Engineer: What surface does this minibinder cover on the C-terminal domain of human SAGA-associated factor 29, SGF29?

The target sequence is GDYVARPGDKVAARVKAVDGDEQWILAEVVSYSHATNKYEVDDIDEEGKERHTLSRRRVIPLPQWKANPETDPEALFQKEQLVLALYPQTTCFYRALIHAPPQRPQDDYSVLFEDTSYADGYSPPLNVAQRYVVACKEPKKK

The starting binder is GLQEILEILERIFRFPIRQGHRPSRAIRMMIKFVRRALGDSELGRRLMRALRRRRAYARAKGPMSPEEIEELLEELMEELQEIVDEFQ

A model of the two together, with the target as the first chain:
Amino acid sequence: GDYVARPGDKVAARVKAVDGDEQWILAEVVSYSHATNKYEVDDIDEEGKERHTLSRRRVIPLPQWKANPETDPEALFQKEQLVLALYPQTTCFYRALIHAPPQRPQDDYSVLFEDTSYADGYSPPLNVAQRYVVACKEPKKK
Amino acid sequence: GLQEILEILERIFRFPIRQGHRPSRAIRMMIKFVRRALGDSELGRRLMRALRRRRAYARAKGPMSPEEIEELLEELMEELQEIVDEFQ
């Protein structure tokens, strides 16, 4: 809770497009201002690097190491917990429930993305690396 | 193979649409995927050019009905398929 992401660190950042559409993206910290309590971040994959100035609540630092389920079980998200997870093959985070935590440090989470195309509202299980799964700052939607 | 790339691109379009994103945003995500997967390759450049053209169209058109979104995707995927076929 005391850690402020440093320049070069990867984060999940909630950005607002011109049309008002909000999206959690994979981004890189450029700087943090203690005077304004705001980050500057760059969209990692955007041509010409799109820079955003964001309040702290819009930025979630990504984990920098893999939790070991046997030694650090408290560092892992548990089954049915609501998270933000990077959708496979994209650079965007979406709401998901943990289906299964990793059994070894090198294993991925298995997650169920919220998805209205399925009768129960969730995708089939998909694998997401630990570093791309973070706590959801939004309440679970009904 | 190259057909798997097309399958991933369609998934990358459809999932964000179901999340409430507009087509231009979904196509931006497709462009990001092609840049990561194919980089500076000839195929990558050809696919990105087509995607950028379609993104510009989607932005100019504004809000689209579900039927219009499906037609956009169908036309886009046909164009991407033709490009991929040239490299197989």

Analyst: It covers an aromatic patch of target Y87, Y94 and F113, the neighboring loop from Q89 to C92, and acidic stretches around D19, D45 and D115. Binder helices 1 and 2 and their connecting loop make most of the contacts. All the structures and binding effects we discuss are computed, and none is measured. Each round is compared with the working design, the best so far.

Engineer: What happens with I12L in helix 1 and R35I in helix 2?

Analyst: The pair is predicted to destabilize the complex severely. Binder I12 rests against target Q89 and T90, while binder R35 hydrogen-bonds to the target's D45 backbone and touches E47. The mutant cannot be placed reliably, so its contacts are unknown, and neither mutation can be blamed alone. The starting design stays.

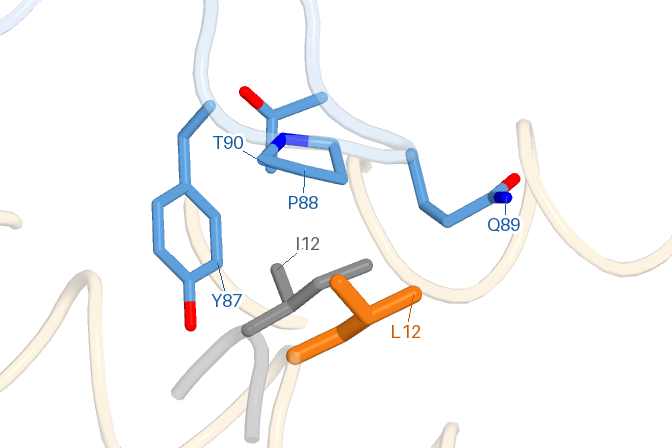
I12L beside target Q89 and T90, with the old side chain gray, the new one orange and target residues blue. Throughout, dashed lines are the polar contacts of just the one model drawn; the discussion ignores those that don't recur across predictions.

Engineer: And M29N, in helix 2?

Analyst: That is predicted to improve binding, and it enters the working design. Methionine lies against target T90, C92 and Y94, whereas asparagine keeps only T90. Nearby, binder R28 switches its salt bridge from target E46 to D45. A polar side chain may suit this spot, though the contacts give no clear reason.

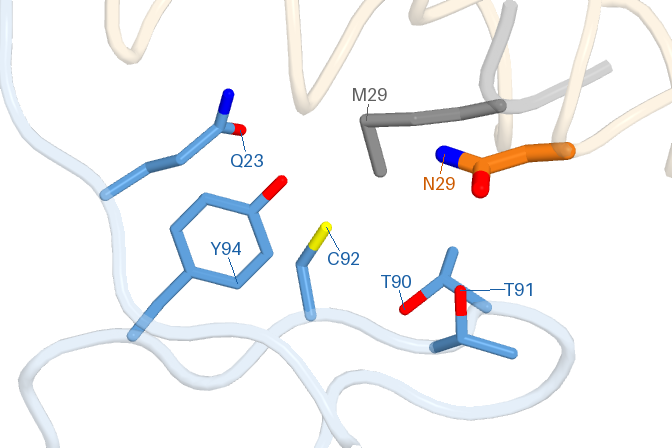
M29N with target T90, C92 and Y94.

Engineer: How about I8T in helix 1 together with R25T in helix 2?

Analyst: They are predicted to stabilize the complex, so both carry forward. Binder T8 sits against target Q89, which isoleucine only grazes. At position 25, a hydrogen bond to target Q23 gives way to one with D21. Small polar side chains plausibly fit these polar surroundings, but their contributions cannot be separated.

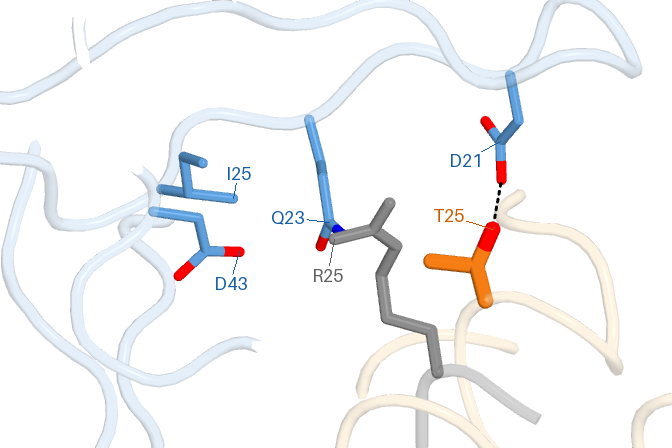
R25T near target D21 and Q23.

Engineer: What does R11L do in helix 1?

Analyst: It is predicted to impair binding, so arginine stays. Binder R11 hydrogen-bonds to target Q89, while leucine just brushes Y87. Leucine's side chain is shorter and cannot donate a hydrogen bond, which probably accounts for the loss.

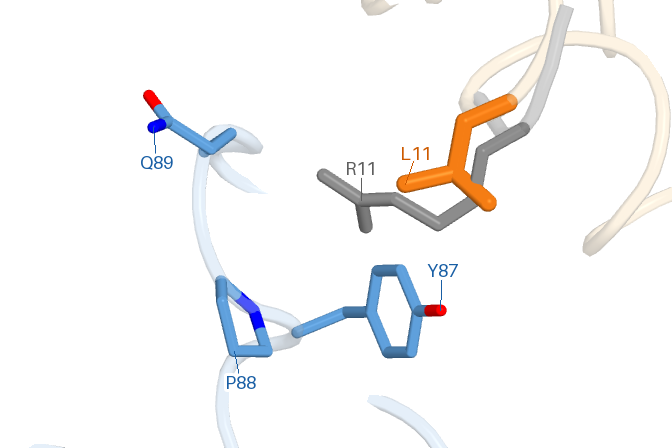
R11L beside target Y87, P88 and Q89.

Engineer: And Q19R, further along that helix?

Analyst: This mutation is predicted to destabilize the complex and is dropped. Binder Q19 lies on target Y94 and hydrogen-bonds to the E114 backbone. Arginine trades that bond for a salt bridge with E114, but brings its positive charge close to target R95 and K141. Repulsion may outweigh the new attraction.

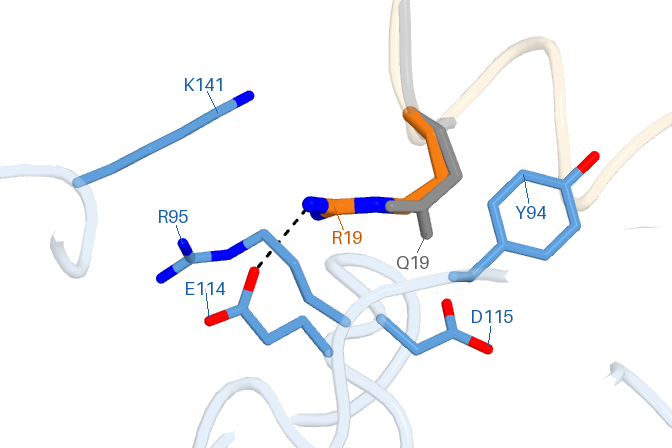
Q19R among target Y94, R95, E114 and K141.

Engineer: What comes of P16W, also in helix 1?

Analyst: Predicted binding is about the same, and proline stays. Proline scarcely reaches target Y94, whereas tryptophan hydrogen-bonds to it and also covers T90 and C92. However, binder F15 loses target F113, and binder H21 loses target D21, so gains and losses may cancel.

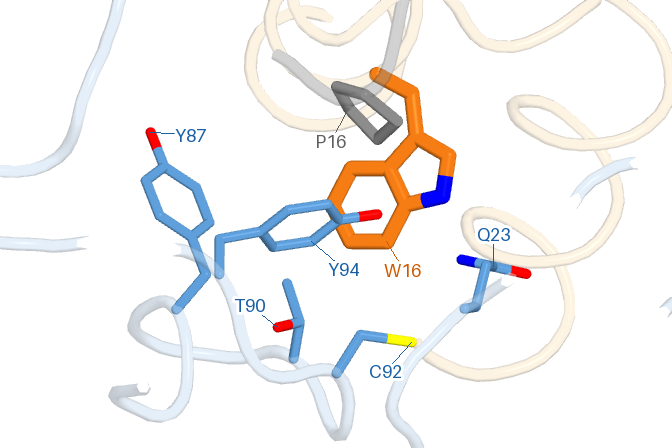
P16W with target T90, C92 and Y94.

Engineer: What about H21Q, in the binder's connecting loop?

Analyst: The prediction hardly moves, so histidine is retained. It hydrogen-bonds to target D21 and the E22 backbone, while glutamine bonds to target Q23 and Y94. One set of polar partners seems to substitute for the other.

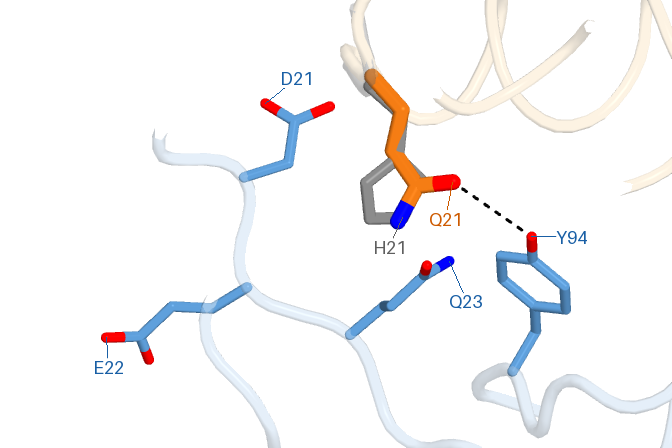
H21Q among target D21, E22, Q23 and Y94.

Engineer: And H21Y?

Analyst: Tyrosine is predicted to impair binding and is not kept. It preserves the bond to the target's E22 backbone and touches D21, Q23 and Y94, but loses the D21 hydrogen bond. Binder F33 and R36 also lose their contacts with target Q89, suggesting that the larger ring shifts how the binder sits.

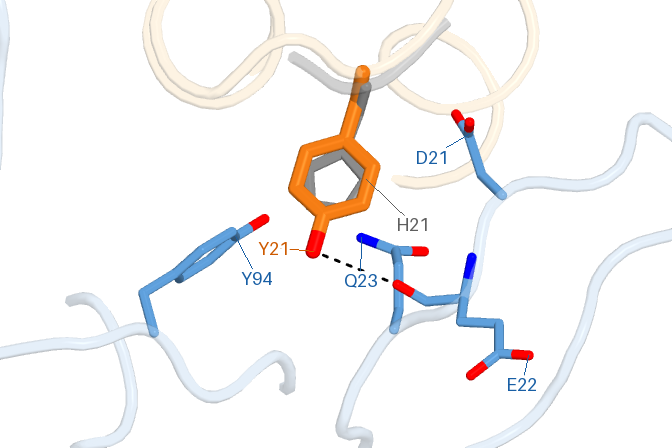
H21Y among target D21, E22, Q23 and Y94.

Engineer: Back in helix 1, how does R18N fare?

Analyst: The complex is predicted to be about as stable as before, and the working design stands. Binder R18 forms a salt bridge with target D115 and a hydrogen bond with S117. Asparagine hydrogen-bonds to D115 and, through its own backbone, to target T116. The charge appears dispensable.

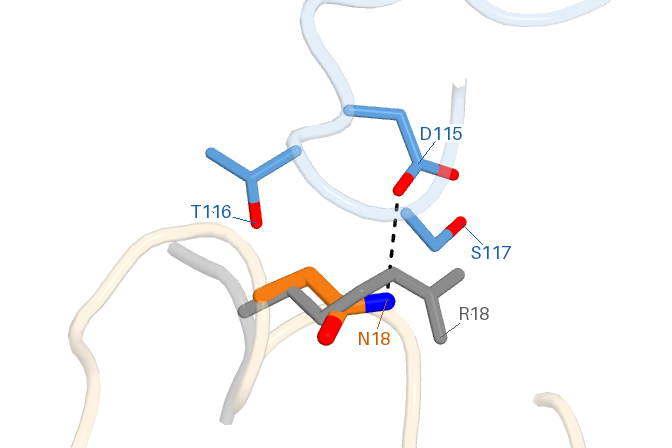
R18N beside target D115, T116 and S117.

Engineer: What about R18S?

Analyst: Again there is no appreciable change in predicted binding, and arginine remains. Serine replaces arginine's contacts with the same bonds to target D115 and T116 that asparagine makes. Even a very short polar residue seems to serve here.

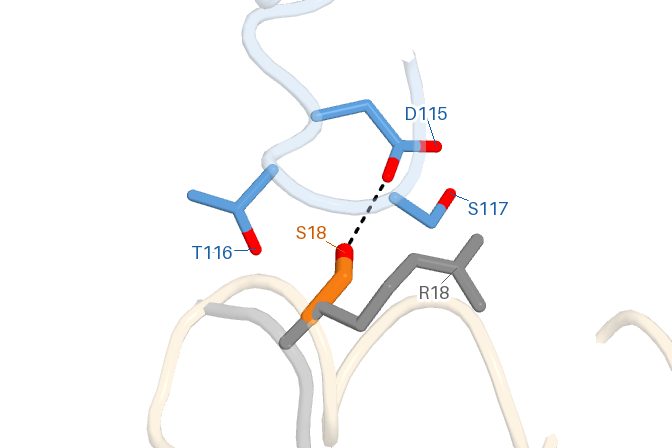
R18S beside target D115, T116 and S117.

Engineer: What happens in the round with N29E?

Analyst: Glutamate is predicted to stabilize the complex, and it joins the working design. By now binder N29 only skims target Q23, C92 and Y94. Glutamate hydrogen-bonds to both the backbone and side chain of target T91 and rests against C92. It probably offers the reach that asparagine lacks, along with the strong hydrogen-bond acceptors that methionine lacks.

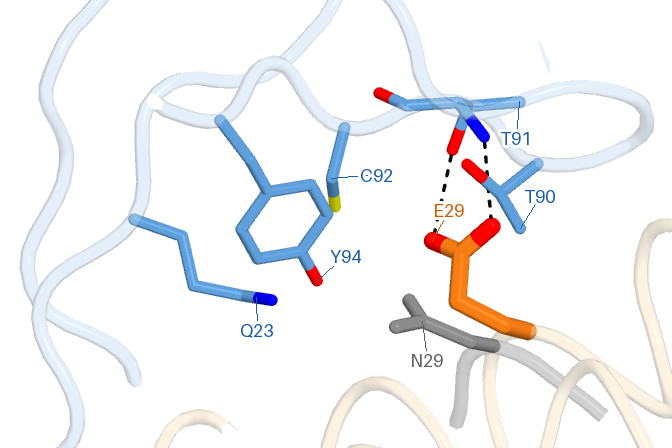
N29E with target T90, T91 and C92.

Engineer: And E29Q at that same position?

Analyst: That leaves predicted binding essentially level, so glutamate stays. Glutamine keeps both kinds of hydrogen bond to target T91 and the contact with C92. This suggests that length and hydrogen bonding matter more here than negative charge.

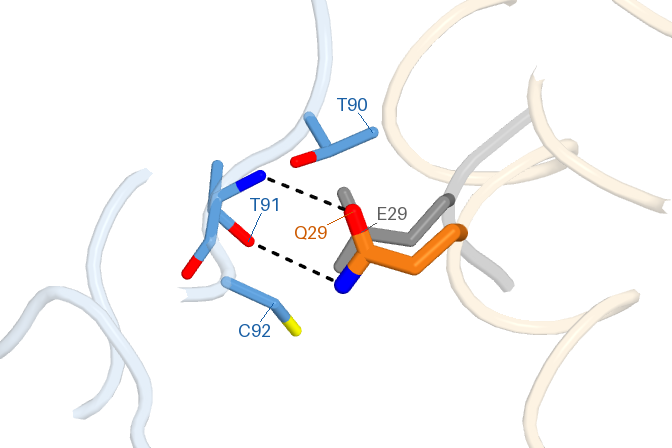
E29Q beside target T90, T91 and C92.

Engineer: How does P16M do?

Analyst: It is predicted to improve binding and is carried forward. Where proline grazes target Y94, methionine grazes Q23, C92 and Y94, so direct contacts explain little. Binder H21 does gain packing and a hydrogen bond with target Y94, but that also happens with P16W. Perhaps methionine relieves proline's strain on the helix without tryptophan's bulk, although the two mutations are made in different working designs.

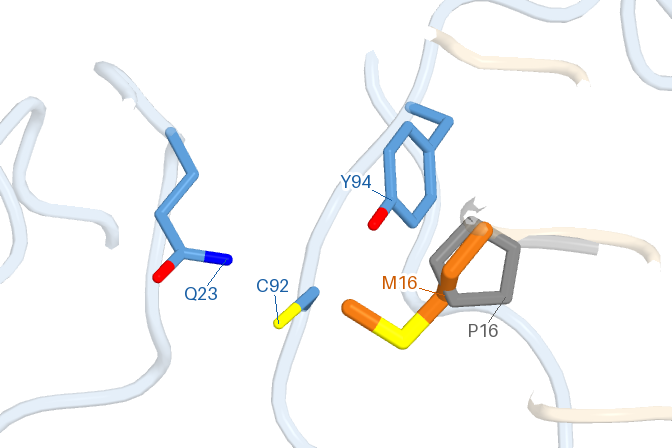
P16M near target Q23, C92 and Y94.

Engineer: What about R18H combined with R35K?

Analyst: Together they make little difference to predicted stability, and neither is adopted. Histidine still touches target S117 but gives up arginine's bonds to it and to D115. Lysine at 35 barely reaches target D45 and E47, losing the backbone hydrogen bond and the salt bridge. The contacts don't explain why these losses cost so little.

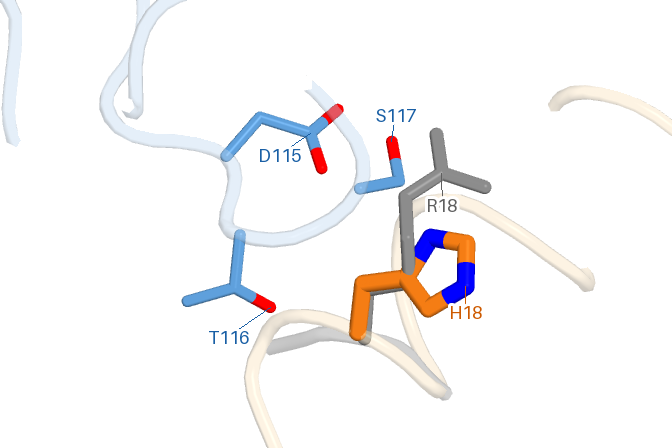
R18H with target D115, T116 and S117.

Engineer: And H21E in the loop with K32R in helix 2?

Analyst: This combination is predicted to destabilize the complex, so the working design is unchanged. Binder E21 hydrogen-bonds to target Q23 and Y94 but lacks histidine's bond to target D21. Binder R32 keeps lysine's links to target D43 and T91 and adds a salt bridge with E46. Placing an acid near target D19 and D21 may be unfavorable, but this round isolates neither mutation.

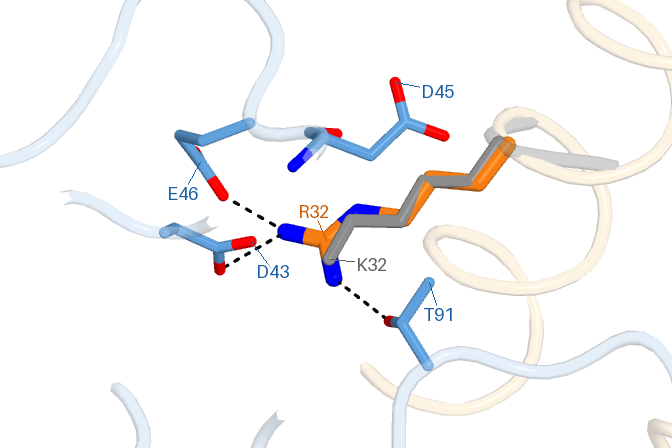
K32R among target D43, D45, E46 and T91.

Engineer: What does R28K do in helix 2?

Analyst: It is predicted to be roughly neutral for binding, and arginine is kept. Lysine preserves the salt bridge with target E46 and adds one with E50, while binder R22, S24 and T25 lose hydrogen bonds around target D19 and D21. Either positive side chain seems adequate.

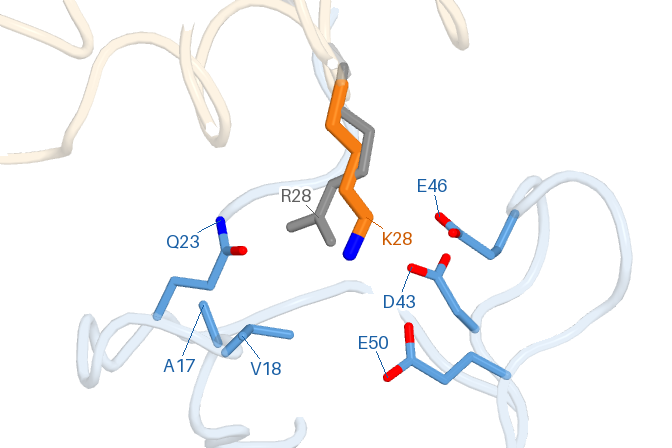
R28K near target D43, E46 and E50.

Engineer: Which design comes out best overall?

Analyst: The one carrying I8T, P16M, R25T and M29E, which together are predicted to improve binding greatly over the start.

Its sequence is GLQEILETLERIFRFMIRQGHRPSTAIREMIKFVRRALGDSELGRRLMRALRRRRAYARAKGPMSPEEIEELLEELMEELQEIVDEFQ

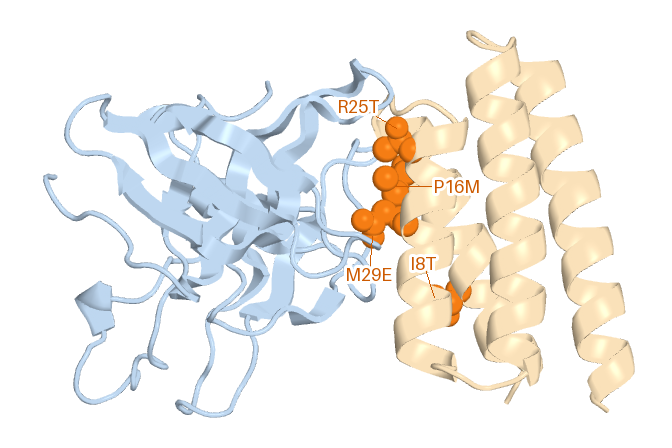
The final complex, with the target pale blue, the binder pale orange and side chains that differ from the start as orange spheres.

Engineer: So what does this target want from a binder?

Analyst: The predictions favor a small hydrophobic center ringed by hydrogen bonds. Binder F15 covers the aromatic patch, while I12 and F33 lie against target T90 and Q89, though none is varied alone. Position 29 does best with glutamate or glutamine reaching target T91, and position 16 with methionine. Threonines at 8 and 25 are favored as a pair. Binder R28, K32, R35, R36 and R52 supply positive charge opposite the target's acidic stretch from D43 to E47. Position 18 accepts several polar residues, and 21 accepts histidine or glutamine.

The predictions argue against leucine at 11, where arginine bonds to target Q89, against arginine at 19, where glutamine avoids a clash of like charges, and against tyrosine at 21. They also disfavor H21E with K32R and, most strongly, I12L with R35I.